Interviewer: We start from a nanobody designed against the bacterial hemolysin expression modulating protein.

The target sequence is MLKSPKAESNLREVYLLKFRKCSTTETLDKVFERILDKLNDEGGAINEITSLNGAYDHRRAEIYMKKIYDKIPASVWSLIPDDI

The starting nanobody is QVQLQESGGGLVQPGSSLRLSCAASGFTFDSYWMHWVRQAPGKGPEWVSIISSKRNVTNYATSVKGRFSISRDNPSKTLYLQMNSLRPEDSAVYYCARKARGAYDGNLLGNLDYRGQGTQVTVSS

Predicted starting complex, target first:
């Protein structure tokens, strides 16, 4: 059964809400790795894995900027260091 | 300056194995998810494989699953693709590519911001 792009968008938002409970990159990294390991162990589909990583990147940017975004502007992405 | 340089391609017979390498520099390699993409002459690019930043999660295109294995060595900043049981349809230029920060879900090719010059793999009977 084919998964729609709309379902992938909803999954990213679910993960982002989970990550918003984290206020530091140290905590975010631990939570992210735990969820990623679980997905991998369960044979998670590529769209689930990429949605998770996209939400992680979004929350990393929010923590660095100290601001909540619905959508991170392109100019903000250029400000985010590789390792926070 | 972000640099990615692929190597290890060549001309081989069907059923052969090759190991591709990708040397990365100019960025924090172990913070980025990495991909292999290939492009055959006259065709659009085709996503091949993904590996997470810490090496614990991998995934593959259906056409190569079971035959190809992606890996990375973060201390040496090197990405690998082990290709076994090669077929003529695997002939292509192979590129390593870096996943863009904040990339869109569901569009693996659109999620990539840098790639190398590529290494040619030719599988000929």
């Amino acid at each position: 059964m084919l998964k729609s792009p709309k379902a992938e968008s909803n999954l990213r938002e679910v993960y982002l809400l989970k990550f918003r409970k984290c206020s530091t990159t140290e905590t975010l990294d631990k939570v992210f790795e735990r969820i990623l390991d679980k997905l991998n162990d369960e044979g998670g589909a590529i769209n689930e894995i990429t949605s998770l990583n996209g939400a992680y990147d979004h929350r990393r940017a929010e923590i660095y900027m100290k601001k909540i975004y619905d959508k991170i502007p392109a100019s903000v992405w250029s400000l985010i260091p590789d390792d926070i | 300056q972000v640099q990615l340089q692929e190597s290890g391609g060549g001309l081989v017979q069907p059923g052969s194995s090759l190991r591709l390498s990708c040397a990365a520099s100019g960025f924090t390699f172990d913070s980025y998810w990495m991909h292999w993409v290939r492009q055959a002459p006259g065709k659009g690019p085709e996503w091949v494989s993904i590996i997470s930043s810490k090496r614990n999660v991998t995934n593959y295109a259906t056409s190569v699953k079971g035959r190809f294995s992606i890996s990375r060595d973060n201390p040496s900043k090197t990405l690998y693709l082990q290709m076994n049981s090669l077929r003529p349809e695997d002939s292509a230029v192979y590129y390593c590519a870096r996943k863009a920060r904040g990339a869109y879900d569901g569009n693996l090719l659109g999620n990539l911001d840098y790639r190398g010059q590529g290494t040619q793999v030719t599988v000929s009977s």

How does it sit on the target?

Designer: It lies mostly against helices. Numbering each chain sequentially, with no antibody scheme, binder W47, I50, N59 and L108 gather around target I46, while binder W33 and V57 meet target L36 and I49. The CDR3 loop reaches target S51, D57 and W77, and binder T28, Y32 and R101 engage D82 in a target loop. All structures and binding effects here are computed by a model, not measured.

Interviewer: Take T28K in CDR1. The threonine rests against target D82 and hydrogen-bonds to it through the backbone. What happens?

Designer: The swap is predicted to be tolerated, with no real change. Lysine still touches target D82 and adds a salt bridge to D83, but the backbone bond goes, so the changes may cancel. The starting sequence remains the working design, on which the next variant is built.

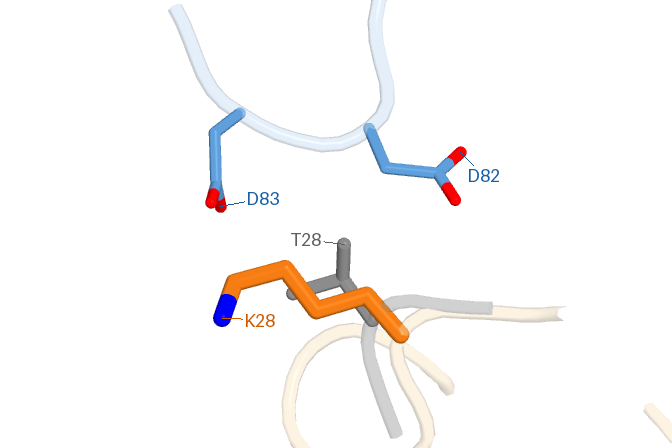
T28K beside target D82 and D83, with the old side chain gray, the new one orange and target residues blue. Dashes in these pictures mark polar contacts in a single prediction; some don't hold up in repeat predictions, and the text doesn't count them.

Interviewer: In CDR3, L108 leans on target I46. What does L108N do?

Designer: It brings a large predicted loss, and the model cannot place the binder reliably. Asparagine is close to leucine in size but polar, so it probably makes a poor cover for a hydrophobic isoleucine.

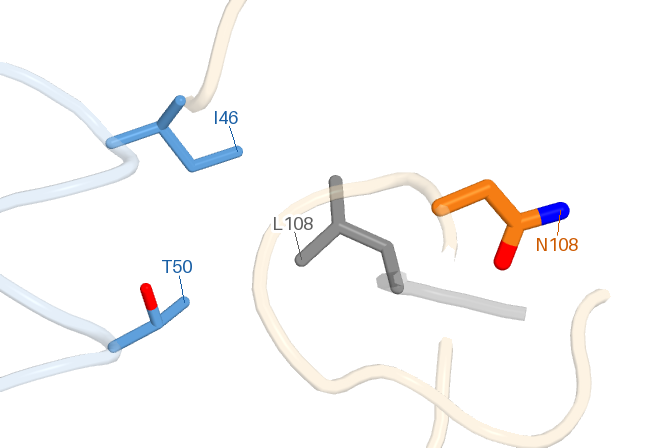
L108N with target I46 and T50.

Interviewer: Binder I50, in CDR2, also touches target I46. How does I50Y fare?

Designer: Predicted affinity is far lower. There is no trustworthy arrangement to read contacts from, but a tyrosine ring may be too bulky for the cluster around target I46.

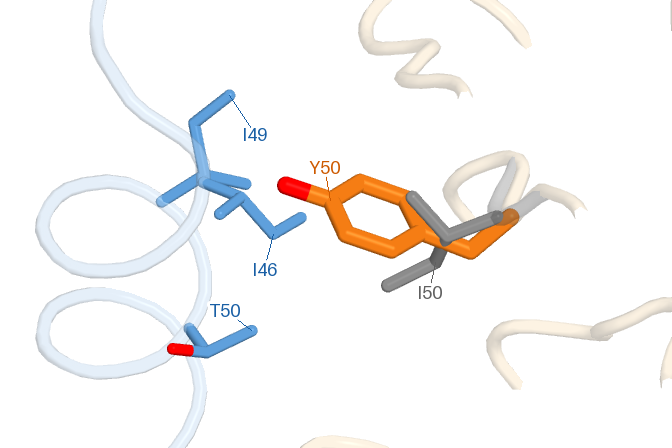
I50Y laid onto the earlier design's pose, with target I46, I49 and T50.

Interviewer: R101E reverses a charge in CDR3. The arginine lies against target W77 and forms a salt bridge with D82, while sitting near the target's positive R60.

Designer: That is predicted to be severely damaging, and the binding mode becomes uncertain. Glutamate might suit target R60, but it would probably repel D82 and lose arginine's broad contact with the W77 ring.

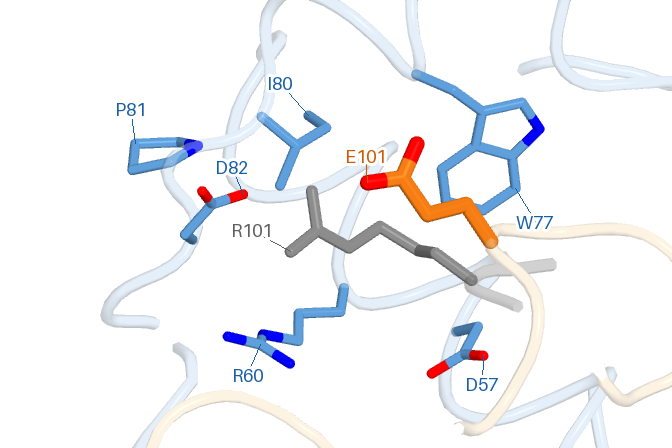
R101E among target D57, R60, W77 and D82.

Interviewer: What about L108G, at the leucine that meets target I46?

Designer: This variant is expected to be a much weaker binder, and it has no dependable placement. Glycine removes the side chain and loosens the loop. Together with the asparagine result, that suggests this position needs hydrophobic bulk.

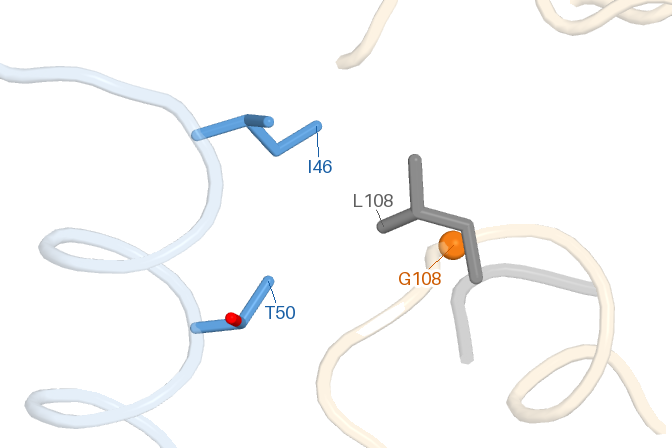
L108G with target I46 and T50.

Interviewer: G102 in CDR3 makes a backbone hydrogen bond to target D57. What follows from G102S?

Designer: The predicted effect is strongly negative, with no convincing model of the complex. Serine could make the same backbone bond in principle, so the loop may depend on glycine's small size or its freedom to bend.

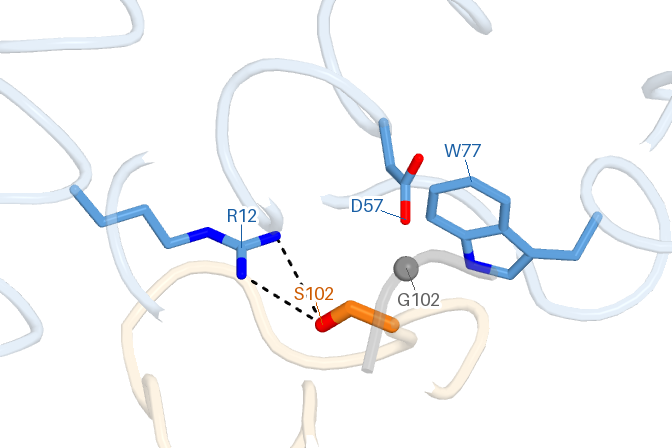
G102S near target R12, D57 and W77.

Interviewer: K99, also in CDR3, forms a salt bridge with target D57. What does K99E give?

Designer: A predicted gain, and this becomes the working design. Glutamate hydrogen-bonds to target N53. Binder G102 adds a backbone bond to target R12, binder L108 reaches target T50, and binder R101 is no longer close to target R60. The loop seems to settle in a way that outweighs the lost salt bridge.

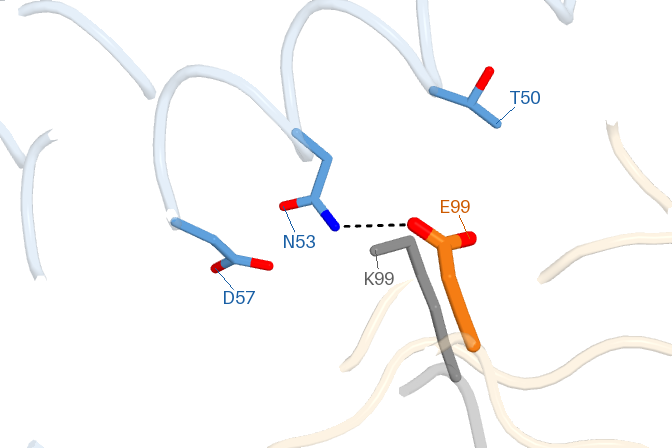
K99E with target T50, N53 and D57.

Interviewer: W33 in CDR1 sits against target L36, I49 and N53. How does W33F compare?

Designer: Predicted affinity is higher, so the swap is carried forward with K99E. Phenylalanine keeps target I49 and N53 and trades L36 for F32, perhaps because a smaller ring fits between these helices more easily. Elsewhere, binder R101 exchanges a bond to the backbone of target D82 for a salt bridge and is near target R60 again, while binder L108 leaves target T50.

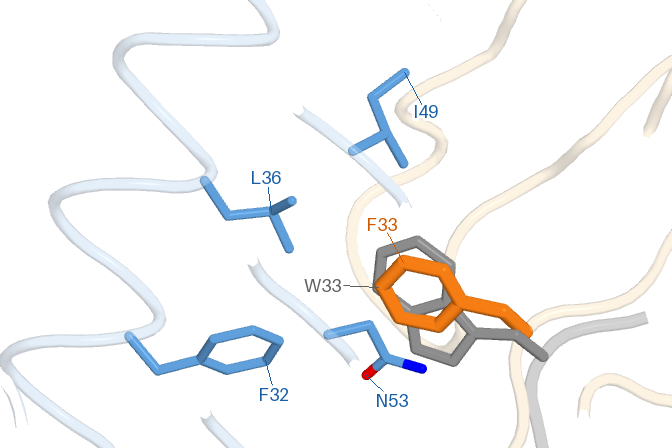
W33F among target F32, L36, I49 and N53.

Interviewer: In this working design, N59 of CDR2 hydrogen-bonds to the backbone of target G44. And N59Y?

Designer: It is expected to be a weaker binder. Tyrosine keeps that bond and spreads over target G44, A45, I46 and I49, so the contacts don't explain the loss. Touching more of the target need not help.

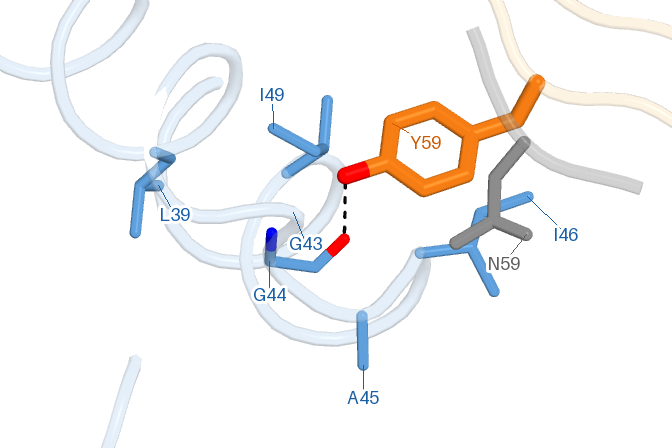
N59Y beside target G44, A45, I46 and I49.

Interviewer: The backbone of binder G102 now bonds to both target R12 and D57. What happens with G102K?

Designer: There is a large predicted loss. Lysine keeps the bond to target D57 and reaches W77, but the R12 bond disappears, and binder T28 lets go of target D82. As with serine, adding a side chain probably disturbs how the loop sits.

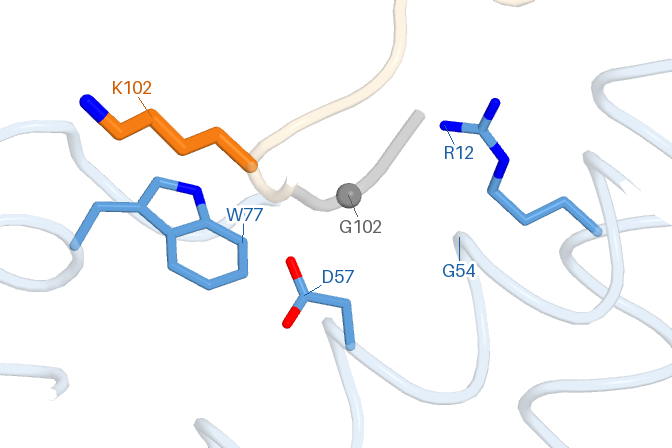
G102K with target R12, G54, D57 and W77.

Interviewer: How about L108I, again where the binder's leucine meets target I46?

Designer: Predicted affinity is about the same. Isoleucine keeps that contact, which fits a need for hydrophobic bulk more than for one exact shape. The working design retains leucine.

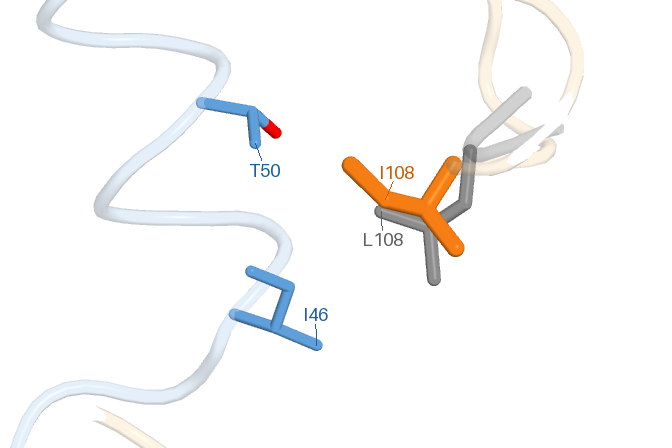
L108I with target I46 and T50.

Interviewer: Y104 in CDR3 rests against target R12. What does Y104D do?

Designer: It is predicted to be advantageous, and it joins the working design. Aspartate only grazes target T50, while contact with target I46 passes from binder I50 to N59. A negative charge may suit the neighbourhood of target R12 and K71, but no salt bridge appears, so the contacts leave the gain largely unexplained.

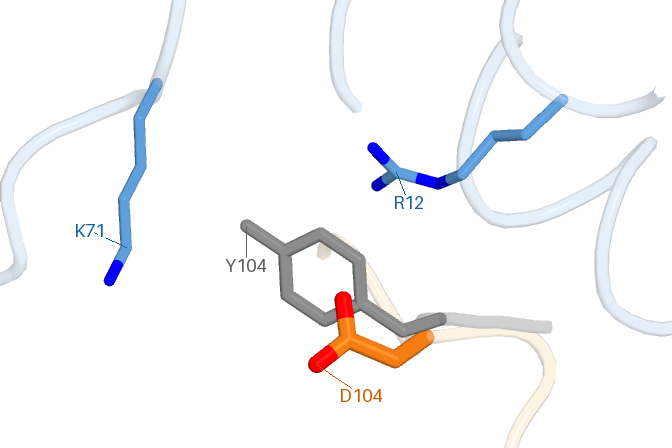
Y104D with target R12 and K71.

Interviewer: Binder F33 lies against target F32, I49 and N53. What comes of F33T?

Designer: A much weaker binder is expected. Threonine makes only glancing contact with target N53, and the nanobody shifts position. It is probably too short to fill the space the ring occupies.

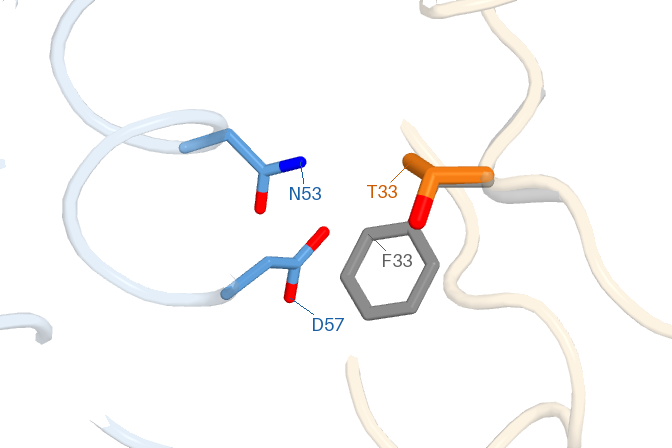
F33T with target N53 and D57, the old binder laid onto the new pose.

Interviewer: And F33W, which puts tryptophan back in place of that same ring?

Designer: The predicted effect is strongly negative. Tryptophan keeps target I49 and N53 but touches L36 instead of F32. Binder I50 loses target I49, binder R55 loses target L36, and binder T28 loses its backbone bond to target D82. The larger ring may push its neighbours out of place, in line with the earlier preference for phenylalanine.

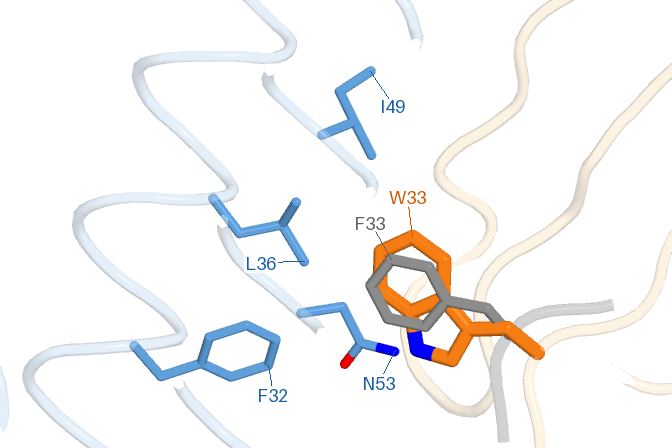
F33W among target F32, L36, I49 and N53.

Interviewer: A103 in CDR3 bonds through its backbone to target R12. How does A103N do?

Designer: Predicted affinity is lower. Asparagine keeps that bond and adds one to the backbone of target T50. However, binder I50 moves from target I49 to I46, and binder R55 and N59 lose target L36 and I46 respectively. The new bond may not repay that rearrangement.

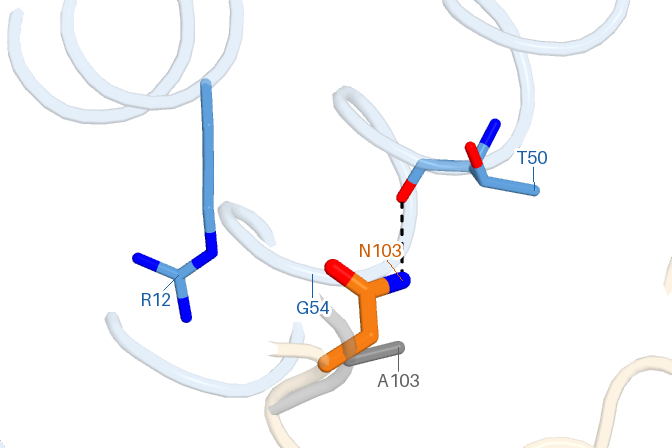
A103N near target R12, T50 and G54.

Interviewer: With Y104D in place, binder L108 still touches target I46. What does L108I do in this setting?

Designer: It is again predicted to be tolerated, without a gain, so leucine stays. Isoleucine holds target I46, which binder I50 regains and N59 loses, and binder D105 lies less closely against target S51. Either branched hydrophobic side chain seems adequate.

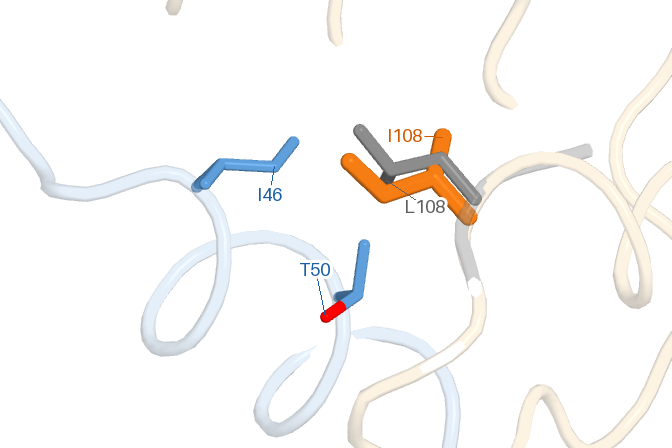
L108I beside target I46 and T50.

Interviewer: T58 in CDR2 only brushes target I49. What about T58S?

Designer: That gives a predicted loss. Serine has no lasting contact with the target. Binder R55 loses its salt bridges to target E33 and D37 and its contact with L36, though binder N56 gains bonds to target D37 and N40. Threonine's branched side chain may help hold CDR2 in shape.

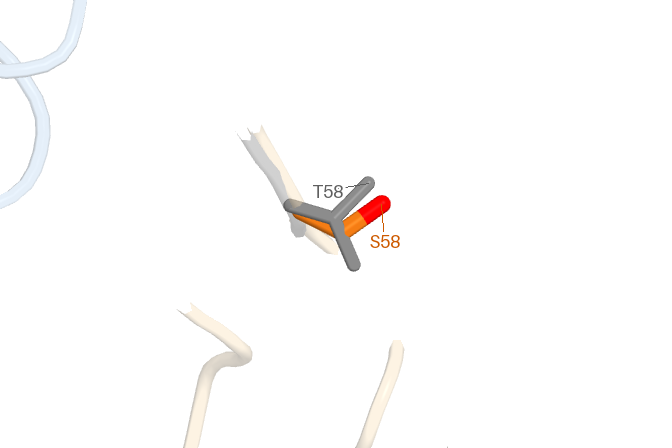
T58S, with no target residue close enough to be drawn.

Interviewer: A100 in CDR3 sits at the edge of contact with target D57. What does A100S bring?

Designer: The swap is predicted to be damaging. Serine has the same faint contact, while binder T28 loses a hydrogen bond to target D82 and binder I50 replaces N59 against target I46. Nothing local explains the result, though an indirect effect on loop shape is possible.

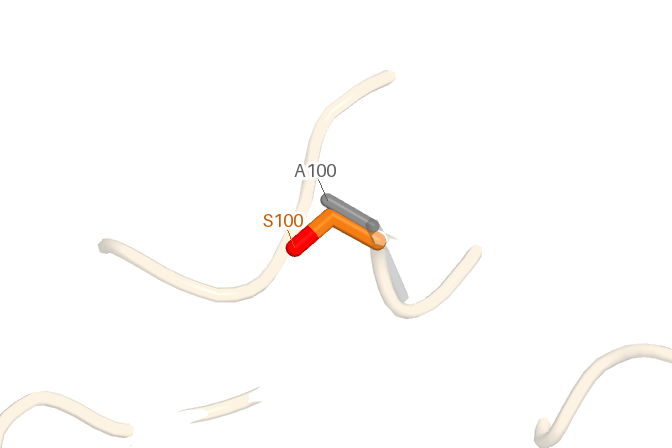
A100S, with no target residue near enough to show.

Interviewer: D105 in CDR3 touches target S51 and hydrogen-bonds to it. How does D105H fare?

Designer: The predicted effect is neutral, and the working design keeps aspartate. Histidine finds no consistent partner on the target, while binder D104 comes against target R12. Either the bond to target S51 matters little or the new contact compensates.

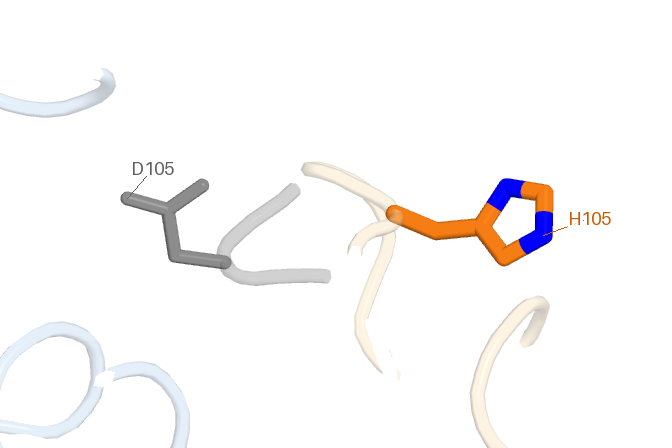
D105H, the old binder laid onto the new pose, with no target residue close enough to be drawn.

Interviewer: Which design comes out best overall?

Designer: The one carrying W33F/K99E/Y104D, whose predicted affinity is far higher than the starting design's and whose interface is modelled with confidence.

Its sequence is QVQLQESGGGLVQPGSSLRLSCAASGFTFDSYFMHWVRQAPGKGPEWVSIISSKRNVTNYATSVKGRFSISRDNPSKTLYLQMNSLRPEDSAVYYCAREARGADDGNLLGNLDYRGQGTQVTVSS

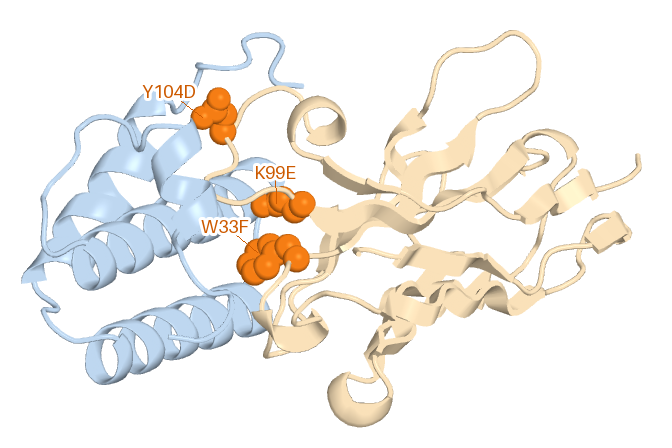
The whole final complex, with the target pale blue, the binder pale orange and the side chains of W33F/K99E/Y104D as orange spheres.

Interviewer: So what does this target want from a binder?

Designer: The predictions favor well-sized hydrophobic side chains over target F32, I46 and I49. That means phenylalanine at binder position 33, where tryptophan seems too large and threonine too small, leucine or isoleucine at 108, and isoleucine over tyrosine at 50.

In CDR3, they favor glutamate at 99 facing target N53, arginine at 101 spanning target D57, W77 and D82, and aspartate over tyrosine at 104. Binder G102 and A103 are best left small, with backbone bonds to target R12 and, from the glycine, to target D57. In CDR2, they favor threonine at 58, possibly because it supports the salt bridges from binder R55 to target E33 and D37.

Binder positions 28 and 105 each tolerate the swap tried. The predictions argue against stripping the hydrophobic side chain from binder 108, reversing the charge at 101, giving 102 a side chain, or enlarging 59, 100 or 103, even where the larger residue makes extra contacts.